The target is a transcriptional regulator from Bacilli, or possibly one domain of it.

Target sequence: MILYKLGSIRTNNFNDPEIMKKIGSMWENVFNKYDIENANMYAVYEEYESDYKGDYTLSLYTTKEYDADTIEVSLNDMTLYRCENREEIPKVWAKIWEDEEQNIIERKYDRDFEQYNSDNTINILISTK

The starting design is a helical minibinder of 74 residues: VISEEAKELLEEIEQANSVDEFVKIFKKYAKKKDLLYELYKVIYKKAKKGDKKAQKIAFLLPRIYQYLRPEEYQ

Predicted starting complex, target first:
């Protein structure tokens, strides 16, 4: 499927004291620049330097067509972590971190997705070996 | 040096023991961006010094903050 990039930041989970400001500014700019009401939204973790300790790009994408950079992606063969609601997102990320630390999953670190569904569920899709 | 409000928030976090408790705490301050930024810098420094709870929060808090952004603009 084709995704249209609305904004992005370059950051690090442990070595960027400005990560919170970067996230806030990215979302603010996206909401100010685009009409994303009822748009299918994706938060995408991409361009990993290494693993979860390295630098990465966090981007916001939509399926709604804009004059913007695009990626073509397949969500097949990904490990699905379902969130029943947005409040479960951080719990699911904590589980992903623990599962990797315990070698329950092996991550590829190419692209990982947060897929925001219209029914308020979220699919967190992790690229695994 | 941190504000008194940030000190109070830090105390709530130190008493919290679960991701659900962290989410509940941070939702109360979802619109206080400057406070959350101030807090994160304290958490960041503690995590760099090896504090394991701070490392977990440093990983999770940006993700909590991210999912709260759509709610702020709706």
């Amino acid at each position: 499927m084709i995704l249209y990039k609305l904004g992005s930041i370059r950051t690090n989970n442990f070595n960027d004291p400005e990560i919170m400001k970067k996230i806030g500014s990215m979302w603010e700019n996206v909401f100010n620049k685009y009409d994303i009401e009822n748009a299918n939204m994706y938060a995408v973790y991409e361009e990993y330097e290494s693993d979860y300790k390295g630098d990465y790009t966090l981007s916001l994408y939509t399926t709604k067509e804009y004059d913007a950079d695009t990626i073509e992606v397949s969500l097949n063969d990904m490990t699905l972590y379902r969130c029943e609601n947005r409040e479960e997102i951080p719990k699911v990320w904590a589980k992903i971190w623990e599962d990797e630390e315990q070698n329950i999953i092996e991550r590829k670190y190419d692209r990982d997705f947060e897929q925001y569904n219209s029914d308020n569920t979220i699919n967190i899709l992790i690229s695994t070996k | 040096v941190i504000s008194e409000e940030a000190k109070e928030l830090l105390e709530e976090i130190e008493q919290a023991n679960s991701v659900d408790e962290f989410v509940k705490i941070f939702k109360k301050y979802a619109k206080k961006k400057d406070l959350l930024y101030e807090l994160y810098k304290v958490i960041y420094k503690k995590a760099k010094k090896g504090d394991k709870k701070a490392q977990k929060i440093a990983f999770l808090l940006p993700r909590i903050y991210q999912y709260l952004r759509p709610e702020e603009y709706q």

On one side of the target's site, a loop from Asn13 to Glu18 leads into a helix bearing Ile19, Met20, Ile23, Trp27 and Phe31. On the other, a helix presents the charged Arg86, Glu87 and Lys91 alongside Pro90, Trp93 and Trp97. The binder's fourth helix contacts both sides, supported by its second and third helices. All structures and effects on binding here are computed estimates, untested by experiment. Each design modifies the baseline, the best design so far.

## Design 1: Pro70 to Leu

Binder Pro70, late in the fourth helix, rests against target Trp27 and Arg86. The binder is modified through Pro70 to Leu, and its predicted affinity rises.

Leu70 keeps both contacts, reaches target Tyr116 and Asn38, and makes a backbone hydrogen bond to Asn38. Nearby, binder Glu71 gains a salt bridge with target Arg86. Leucine probably fills this space better, and it restores the backbone NH that proline denies a helix. This design becomes the baseline.

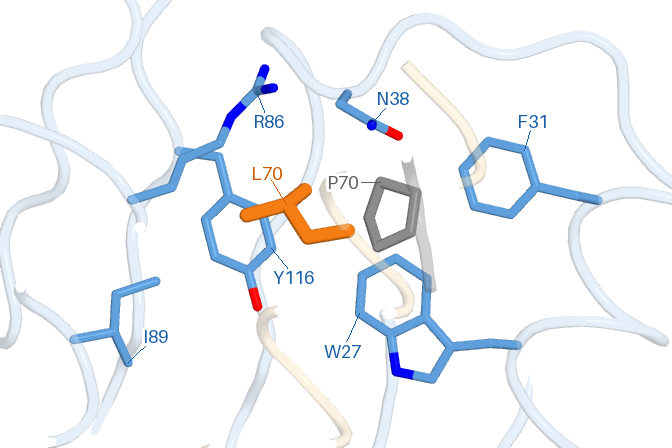
Pro70 to Leu, with the old side chain in gray, the new one in orange, and target residues including Trp27, Asn38, Arg86 and Tyr116 in blue. Each close-up shows one of several predicted models, with close polar atoms joined by dashes; the description keeps to bonds found in a majority of the models.

## Design 2: Ile64 to Val

Binder Ile64, midway along the fourth helix, touches target Pro90. When Ile64 to Val is introduced, predicted binding is essentially unchanged.

Valine still reaches Pro90, which suggests that isoleucine's extra carbon adds little here. The baseline keeps Ile64.

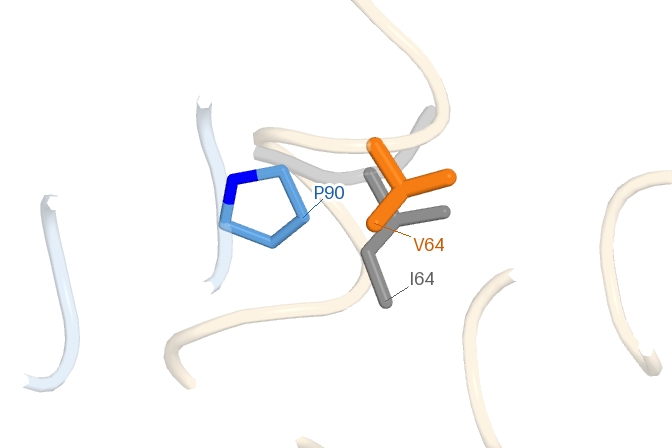
Ile64 to Val beside target Pro90.

## Design 3: Phe59 to Val and Tyr65 to Phe

In the binder's fourth helix, Phe59 lies among target Phe14, Trp93 and Trp97, while Tyr65 covers target Met20, Ile23 and Gly24. With Phe59 to Val and Tyr65 to Phe together, the modeled interaction is more favorable.

Val59 keeps Phe14 and Trp97 but gives up Trp93, and Phe65 retains all of tyrosine's partners. Binder Arg63 gains packing against target Tyr45 and a hydrogen bond to target Tyr56. The smaller valine may make room for that arginine, and phenylalanine may suit a nonpolar patch better, but neither substitution can be credited separately. Both enter the baseline, joining Leu70.

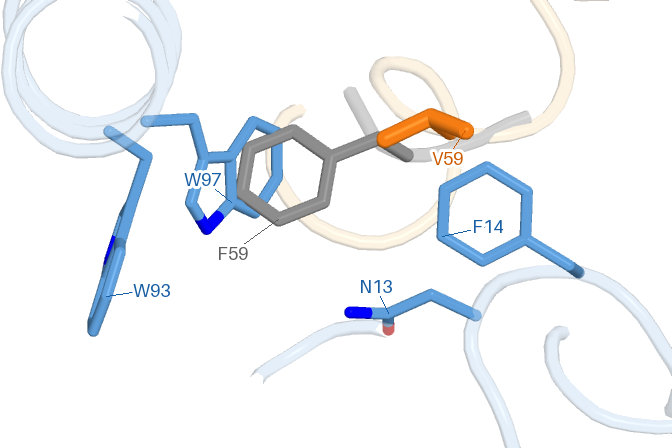
Phe59 to Val among target Asn13, Phe14, Trp93 and Trp97.

## Design 4: Tyr40 to Phe

Binder Tyr40, in the third helix, sits against target Pro17, Ile19 and Met20. For Tyr40 to Phe, the prediction is a binder likely on par with the baseline.

Phenylalanine meets the same residues, so the hydroxyl appears dispensable in this background. Tyr40 stays.

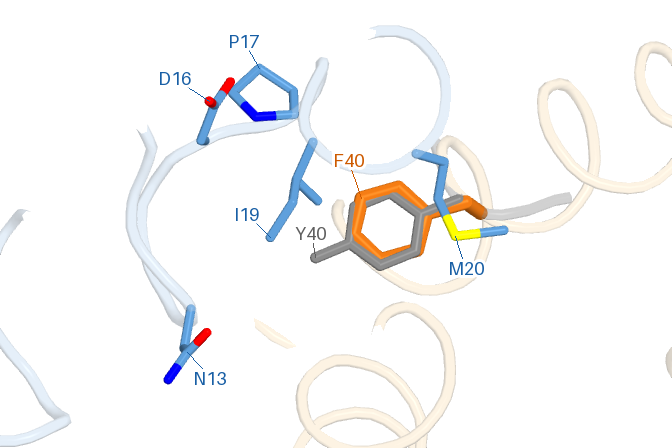
Tyr40 to Phe near target Pro17, Ile19 and Met20.

## Design 5: Gln66 to Asn and Arg69 to Leu

Binder Gln66 and Arg69, about a turn apart in the fourth helix, both lean on target Trp27, and Gln66 also hydrogen bonds to it. The paired substitutions Gln66 to Asn and Arg69 to Leu reduce predicted affinity.

Asn66 hydrogen bonds to target Trp27 and Tyr116 and touches target Ile23, but no longer packs against the tryptophan. Leu69 contacts Ile23 and Trp27. The shorter amide may fit the ring less well, although this design alone cannot assign the loss to either substitution. Neither is kept.

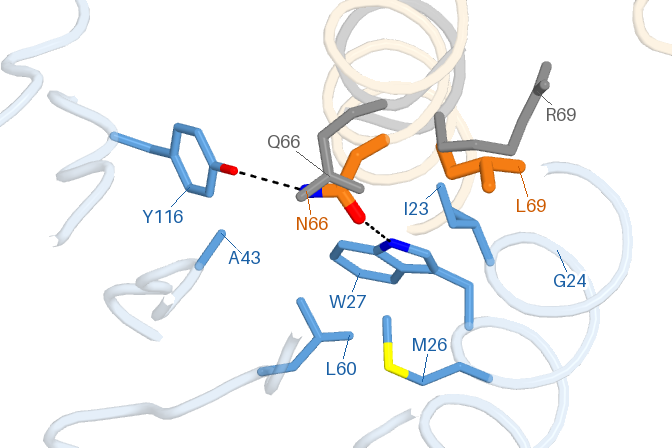
Gln66 to Asn and Arg69 to Leu near target Ile23, Trp27 and Tyr116.

## Design 6: Leu61 to Met

Binder Leu61 contacts target Met20 from the fourth helix. Leu61 to Met in this part of the interface has a neutral influence on computed binding.

Methionine touches the same residue, and one medium-sized nonpolar side chain seems to serve as well as the other. The baseline retains Leu61.

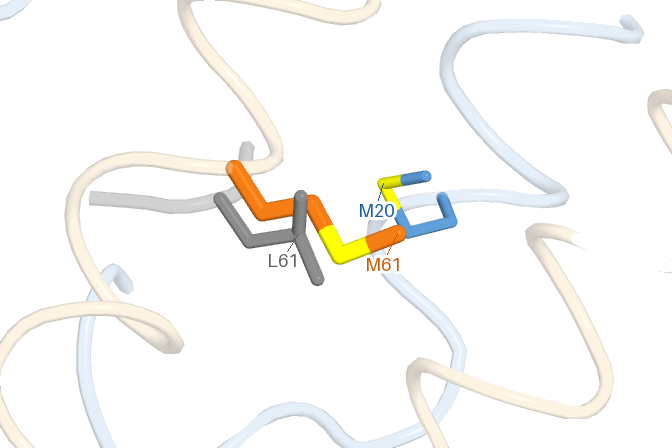
Leu61 to Met beside target Met20.

## Design 7: Val59 to Met

Binder Val59 touches the rings of target Phe14 and Trp97. With the binder modified through Val59 to Met, its predicted affinity holds steady.

Methionine keeps both partners and extends to target Tyr52. However, binder Arg63 loses its hydrogen bond to target Asn13, and binder Lys48 loses its bond to the backbone of target Phe14. These gains and losses may cancel. Val59 remains.

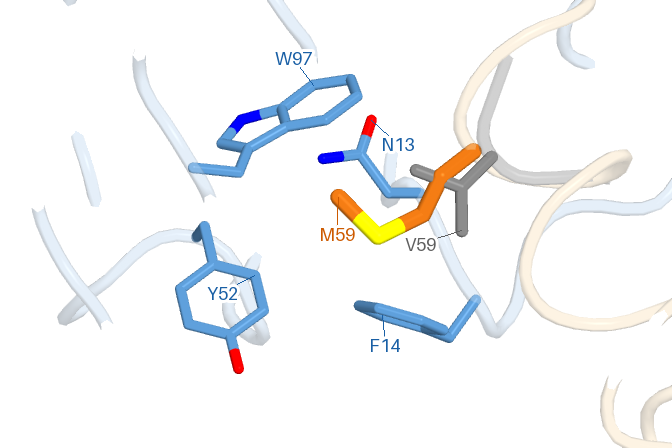
Val59 to Met among target Asn13, Phe14, Tyr52 and Trp97.

## Design 8: Arg69 to Leu

Binder Arg69 lies against target Trp27. When Arg69 to Leu is introduced alone, modeled binding stays about the same.

Leucine preserves that contact and adds target Ile23, so a positive charge seems unnecessary here. The result also points toward Asn66 as the source of the loss in design 5. The baseline keeps Arg69.

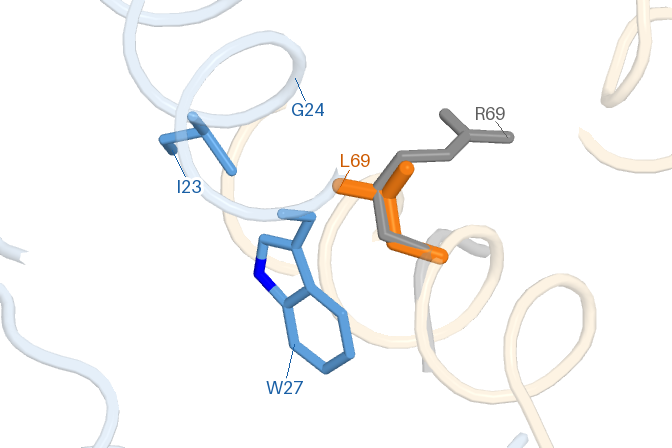
Arg69 to Leu near target Ile23, Gly24 and Trp27.

## Design 9: Val59 to Met and Gln66 to Asn

Binder Val59 meets target Phe14 and Trp97, while binder Gln66 both packs against and hydrogen bonds to target Trp27. Under the combination of Val59 to Met and Gln66 to Asn, the interaction is expected to be unaffected.

Met59 again reaches target Tyr52. Asn66 hydrogen bonds to target Trp27 and Tyr116 and, this time, packs against Trp27 as well as target Ile23. That retained packing may explain the difference from design 5, though the contacts do not show how Met59 would bring it about. The baseline is unchanged.

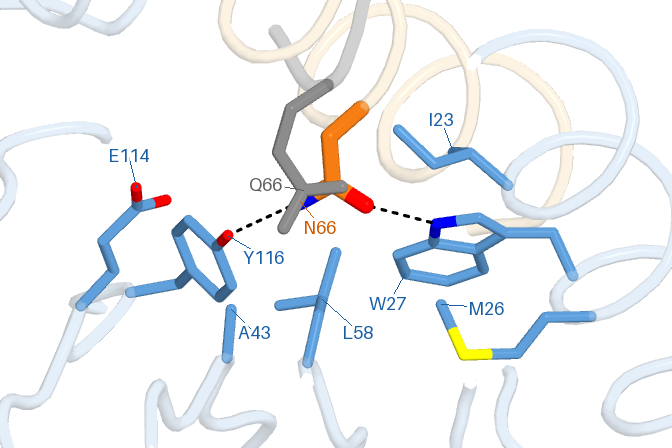
Gln66 to Asn among target residues including Ile23, Trp27 and Tyr116.

## Design 10: Val59 to Met and Arg69 to Leu

Binder Val59 rests on target Phe14 and Trp97, and binder Arg69 on target Trp27. Val59 to Met with Arg69 to Leu yields a binder predicted to be level with the baseline.

As they do separately, Met59 adds target Tyr52 and Leu69 adds target Ile23. Binder Arg63 loses hydrogen bonds to target Asn13 and Tyr56, which may offset the added nonpolar contact. Neither substitution is carried forward.

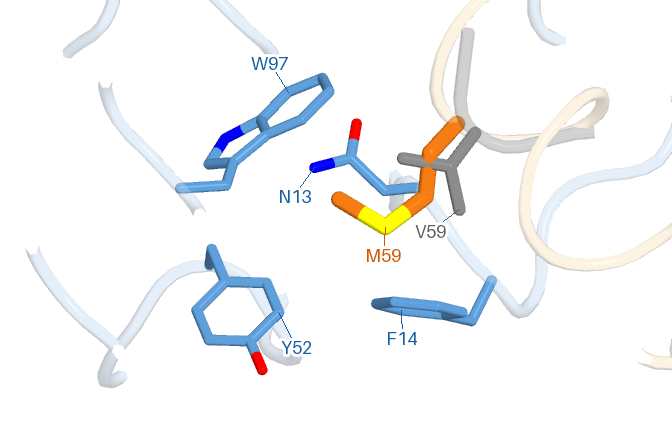
Val59 to Met near target Asn13, Phe14, Tyr52 and Trp97.

## Design 11: Gln66 to Asn

Binder Gln66 engages target Trp27 through both packing and a hydrogen bond. On its own, the Gln66 to Asn substitution lowers predicted affinity.

Asn66 bonds to target Trp27 and Tyr116 and touches target Ile23, but its packing against Trp27 disappears. Binder Leu70 also loses contact with target Arg86. The asparagine designs that lose the tryptophan packing fare worse, whereas the one that keeps it holds level, suggesting that this contact matters more than the added hydrogen bond. Gln66 stays.

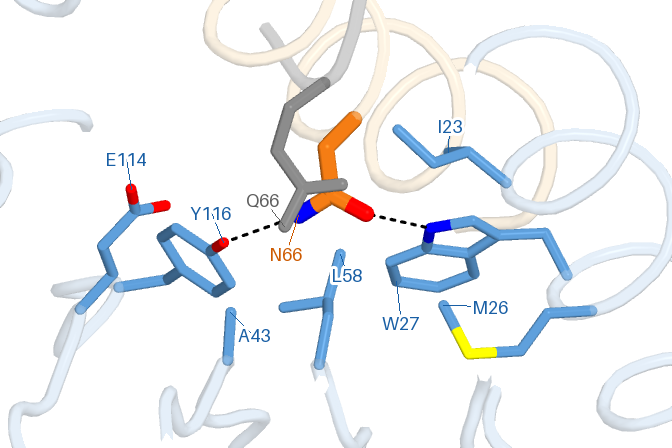
Gln66 to Asn with target Ile23, Trp27, Glu114 and Tyr116 nearby.

## Design 12: Tyr67 to Phe

Binder Tyr67, in the fourth helix, lies along target Arg86 and Glu87. Tyr67 to Phe on this side of the site neither favors nor disfavors modeled binding.

Phenylalanine keeps those contacts and adds target Ile89 and Pro90. The ring appears sufficient without its hydroxyl, but the extra contacts bring no evident benefit. The baseline retains Tyr67.

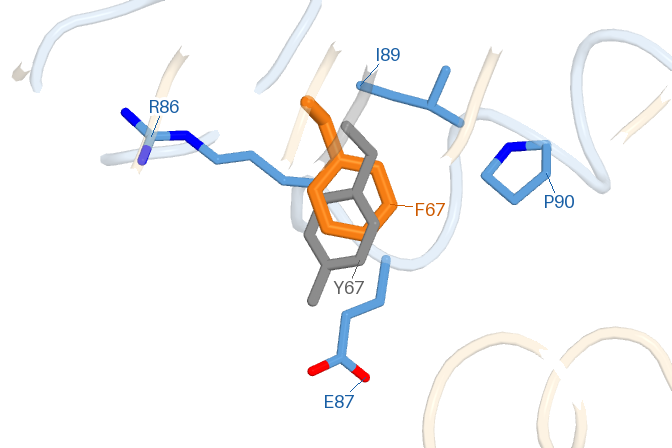
Tyr67 to Phe beside target Arg86, Glu87, Ile89 and Pro90.

## Design 13: Lys48 to Tyr

Binder Lys48, in the third helix, hydrogen bonds to target Asn15 and the backbone of target Phe14. The binder is altered through Lys48 to Tyr, and its computed affinity holds steady.

Tyrosine makes no lasting contact with the target. The lysine's bonds therefore seem to contribute little, perhaps because water competes for the same groups. Lys48 remains.

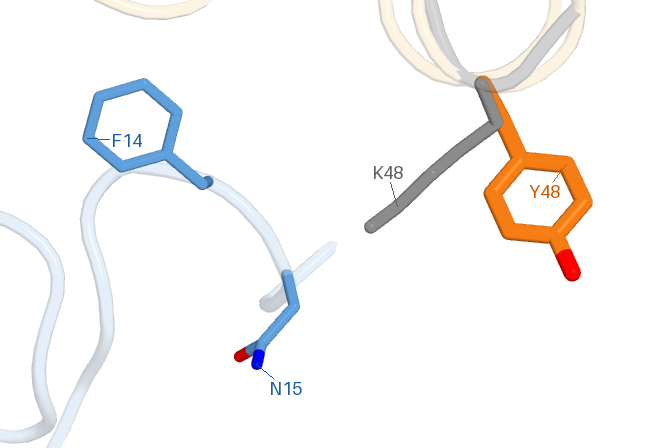
Lys48 to Tyr near target Phe14 and Asn15.

## Design 14: Arg69 to Pro

Binder Arg69 contacts target Trp27 from within the fourth helix. When Arg69 to Pro is introduced, predicted binding is greatly weakened.

Proline touches target Trp27 and Phe31, but binder Gln66 loses its packing and side-chain hydrogen bond with Trp27, and a backbone hydrogen bond appears instead. Since leucine is tolerated at position 69, the loss of arginine is an unlikely cause. Proline, which cannot donate a helical hydrogen bond, probably distorts the turn that positions Gln66. The substitution is dropped.

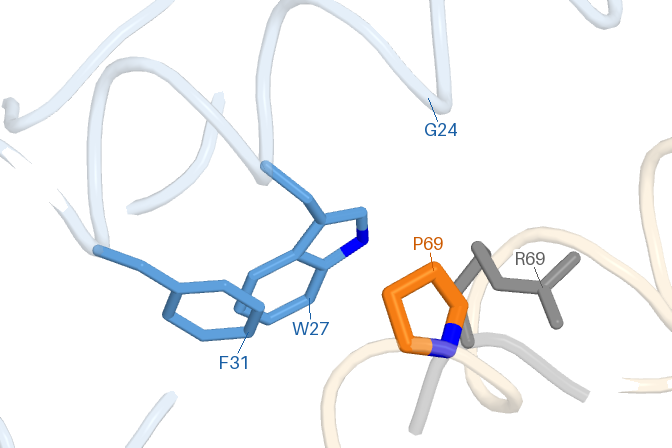
Arg69 to Pro near target Gly24, Trp27 and Phe31.

## Design 15: Gln74 to Glu

Gln74, the binder's C-terminal residue, touches target Phe31. In the Gln74 to Glu variant, the interaction is predicted to be about as favorable as before.

Glutamate trades that contact for a salt bridge with target Arg86. A charge pair on a potentially mobile chain end may be worth no more than the packing it replaces. The baseline keeps Gln74.

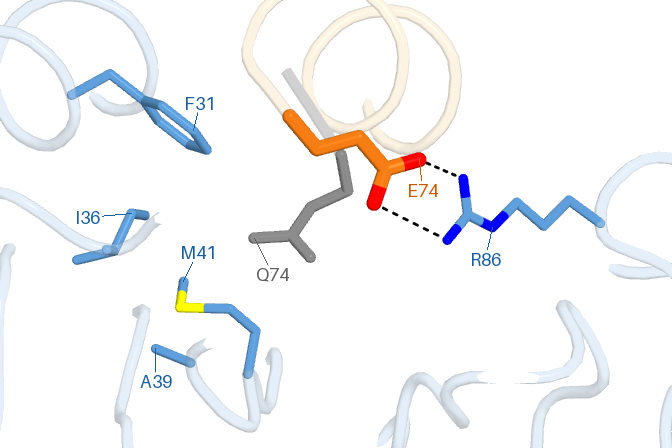
Gln74 to Glu among target residues including Phe31, Ile36 and Arg86.

## Design 16: Tyr40 to Met and Tyr44 to Gln

In the binder's third helix, Tyr40 covers target Pro17, Ile19 and Met20, while Tyr44 lies along target Asn15, Asp16 and Pro17. For Tyr40 to Met with Tyr44 to Gln, the computed outcome is a binder likely comparable to the baseline.

Met40 keeps Ile19 and Met20. Gln44 touches target Phe14 and hydrogen bonds to the backbone of target Asn13 and Asp16, while binder Lys48 loses its bonds to the same loop. The loop seems to accept either arrangement. Neither substitution is kept.

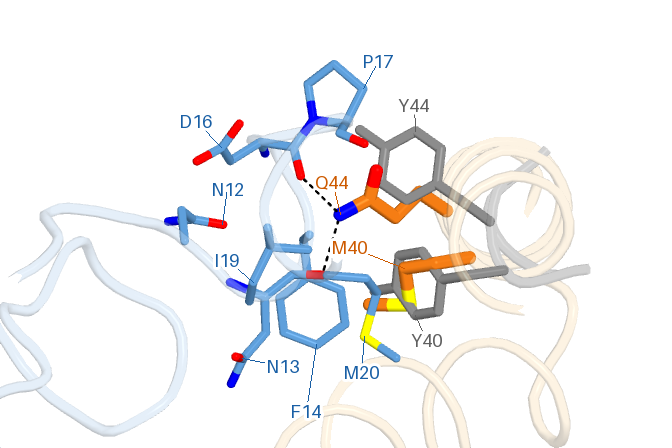
Tyr40 to Met and Tyr44 to Gln near target Asn13, Phe14, Asp16, Pro17, Ile19 and Met20.

## The resulting design

The best design by predicted binding is design 3, which improves on the start through Pro70 to Leu and the pair Phe59 to Val and Tyr65 to Phe. Its interface is modeled with confidence.

Final sequence: VISEEAKELLEEIEQANSVDEFVKIFKKYAKKKDLLYELYKVIYKKAKKGDKKAQKIAVLLPRIFQYLRLEEYQ

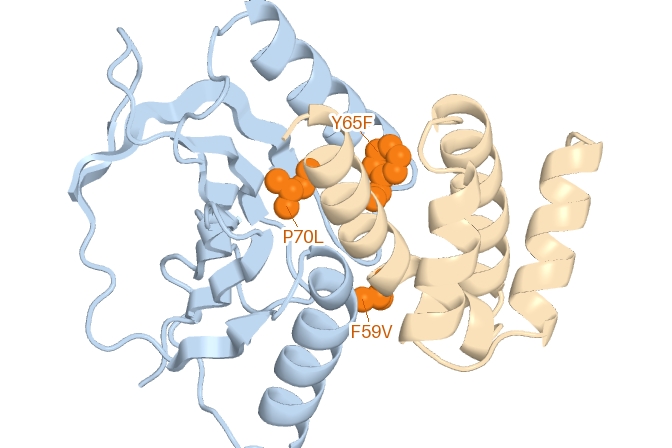
The whole final complex, with the target in pale blue, the binder in pale orange and the side chains that differ from the start as orange spheres.

The predictions favor an unbroken fourth helix carrying most of the interface. On the binder, they prefer leucine to proline at position 70, against target Trp27, Arg86 and Tyr116, and glutamine at 66, long enough to both pack against and bond to Trp27. Valine at 59 and phenylalanine at 65 are favored as a pair, with binder Arg63 hydrogen bonding to target Asn13, Tyr45 and Tyr56. At the edges, binder Asp20, Lys27, Lys41 and Glu71 form salt bridges with target Lys91, Glu87, Glu18 and Arg86, respectively, though their individual value is untested.

Similar nonpolar side chains appear interchangeable at binder positions 40, 61, 64 and 67, and the substitutions tried at 44, 48 and 74 are tolerated without gain, as are methionine at 59 and leucine at 69. The predictions argue against shortening Gln66 at the cost of its tryptophan packing, and most strongly against proline at 69.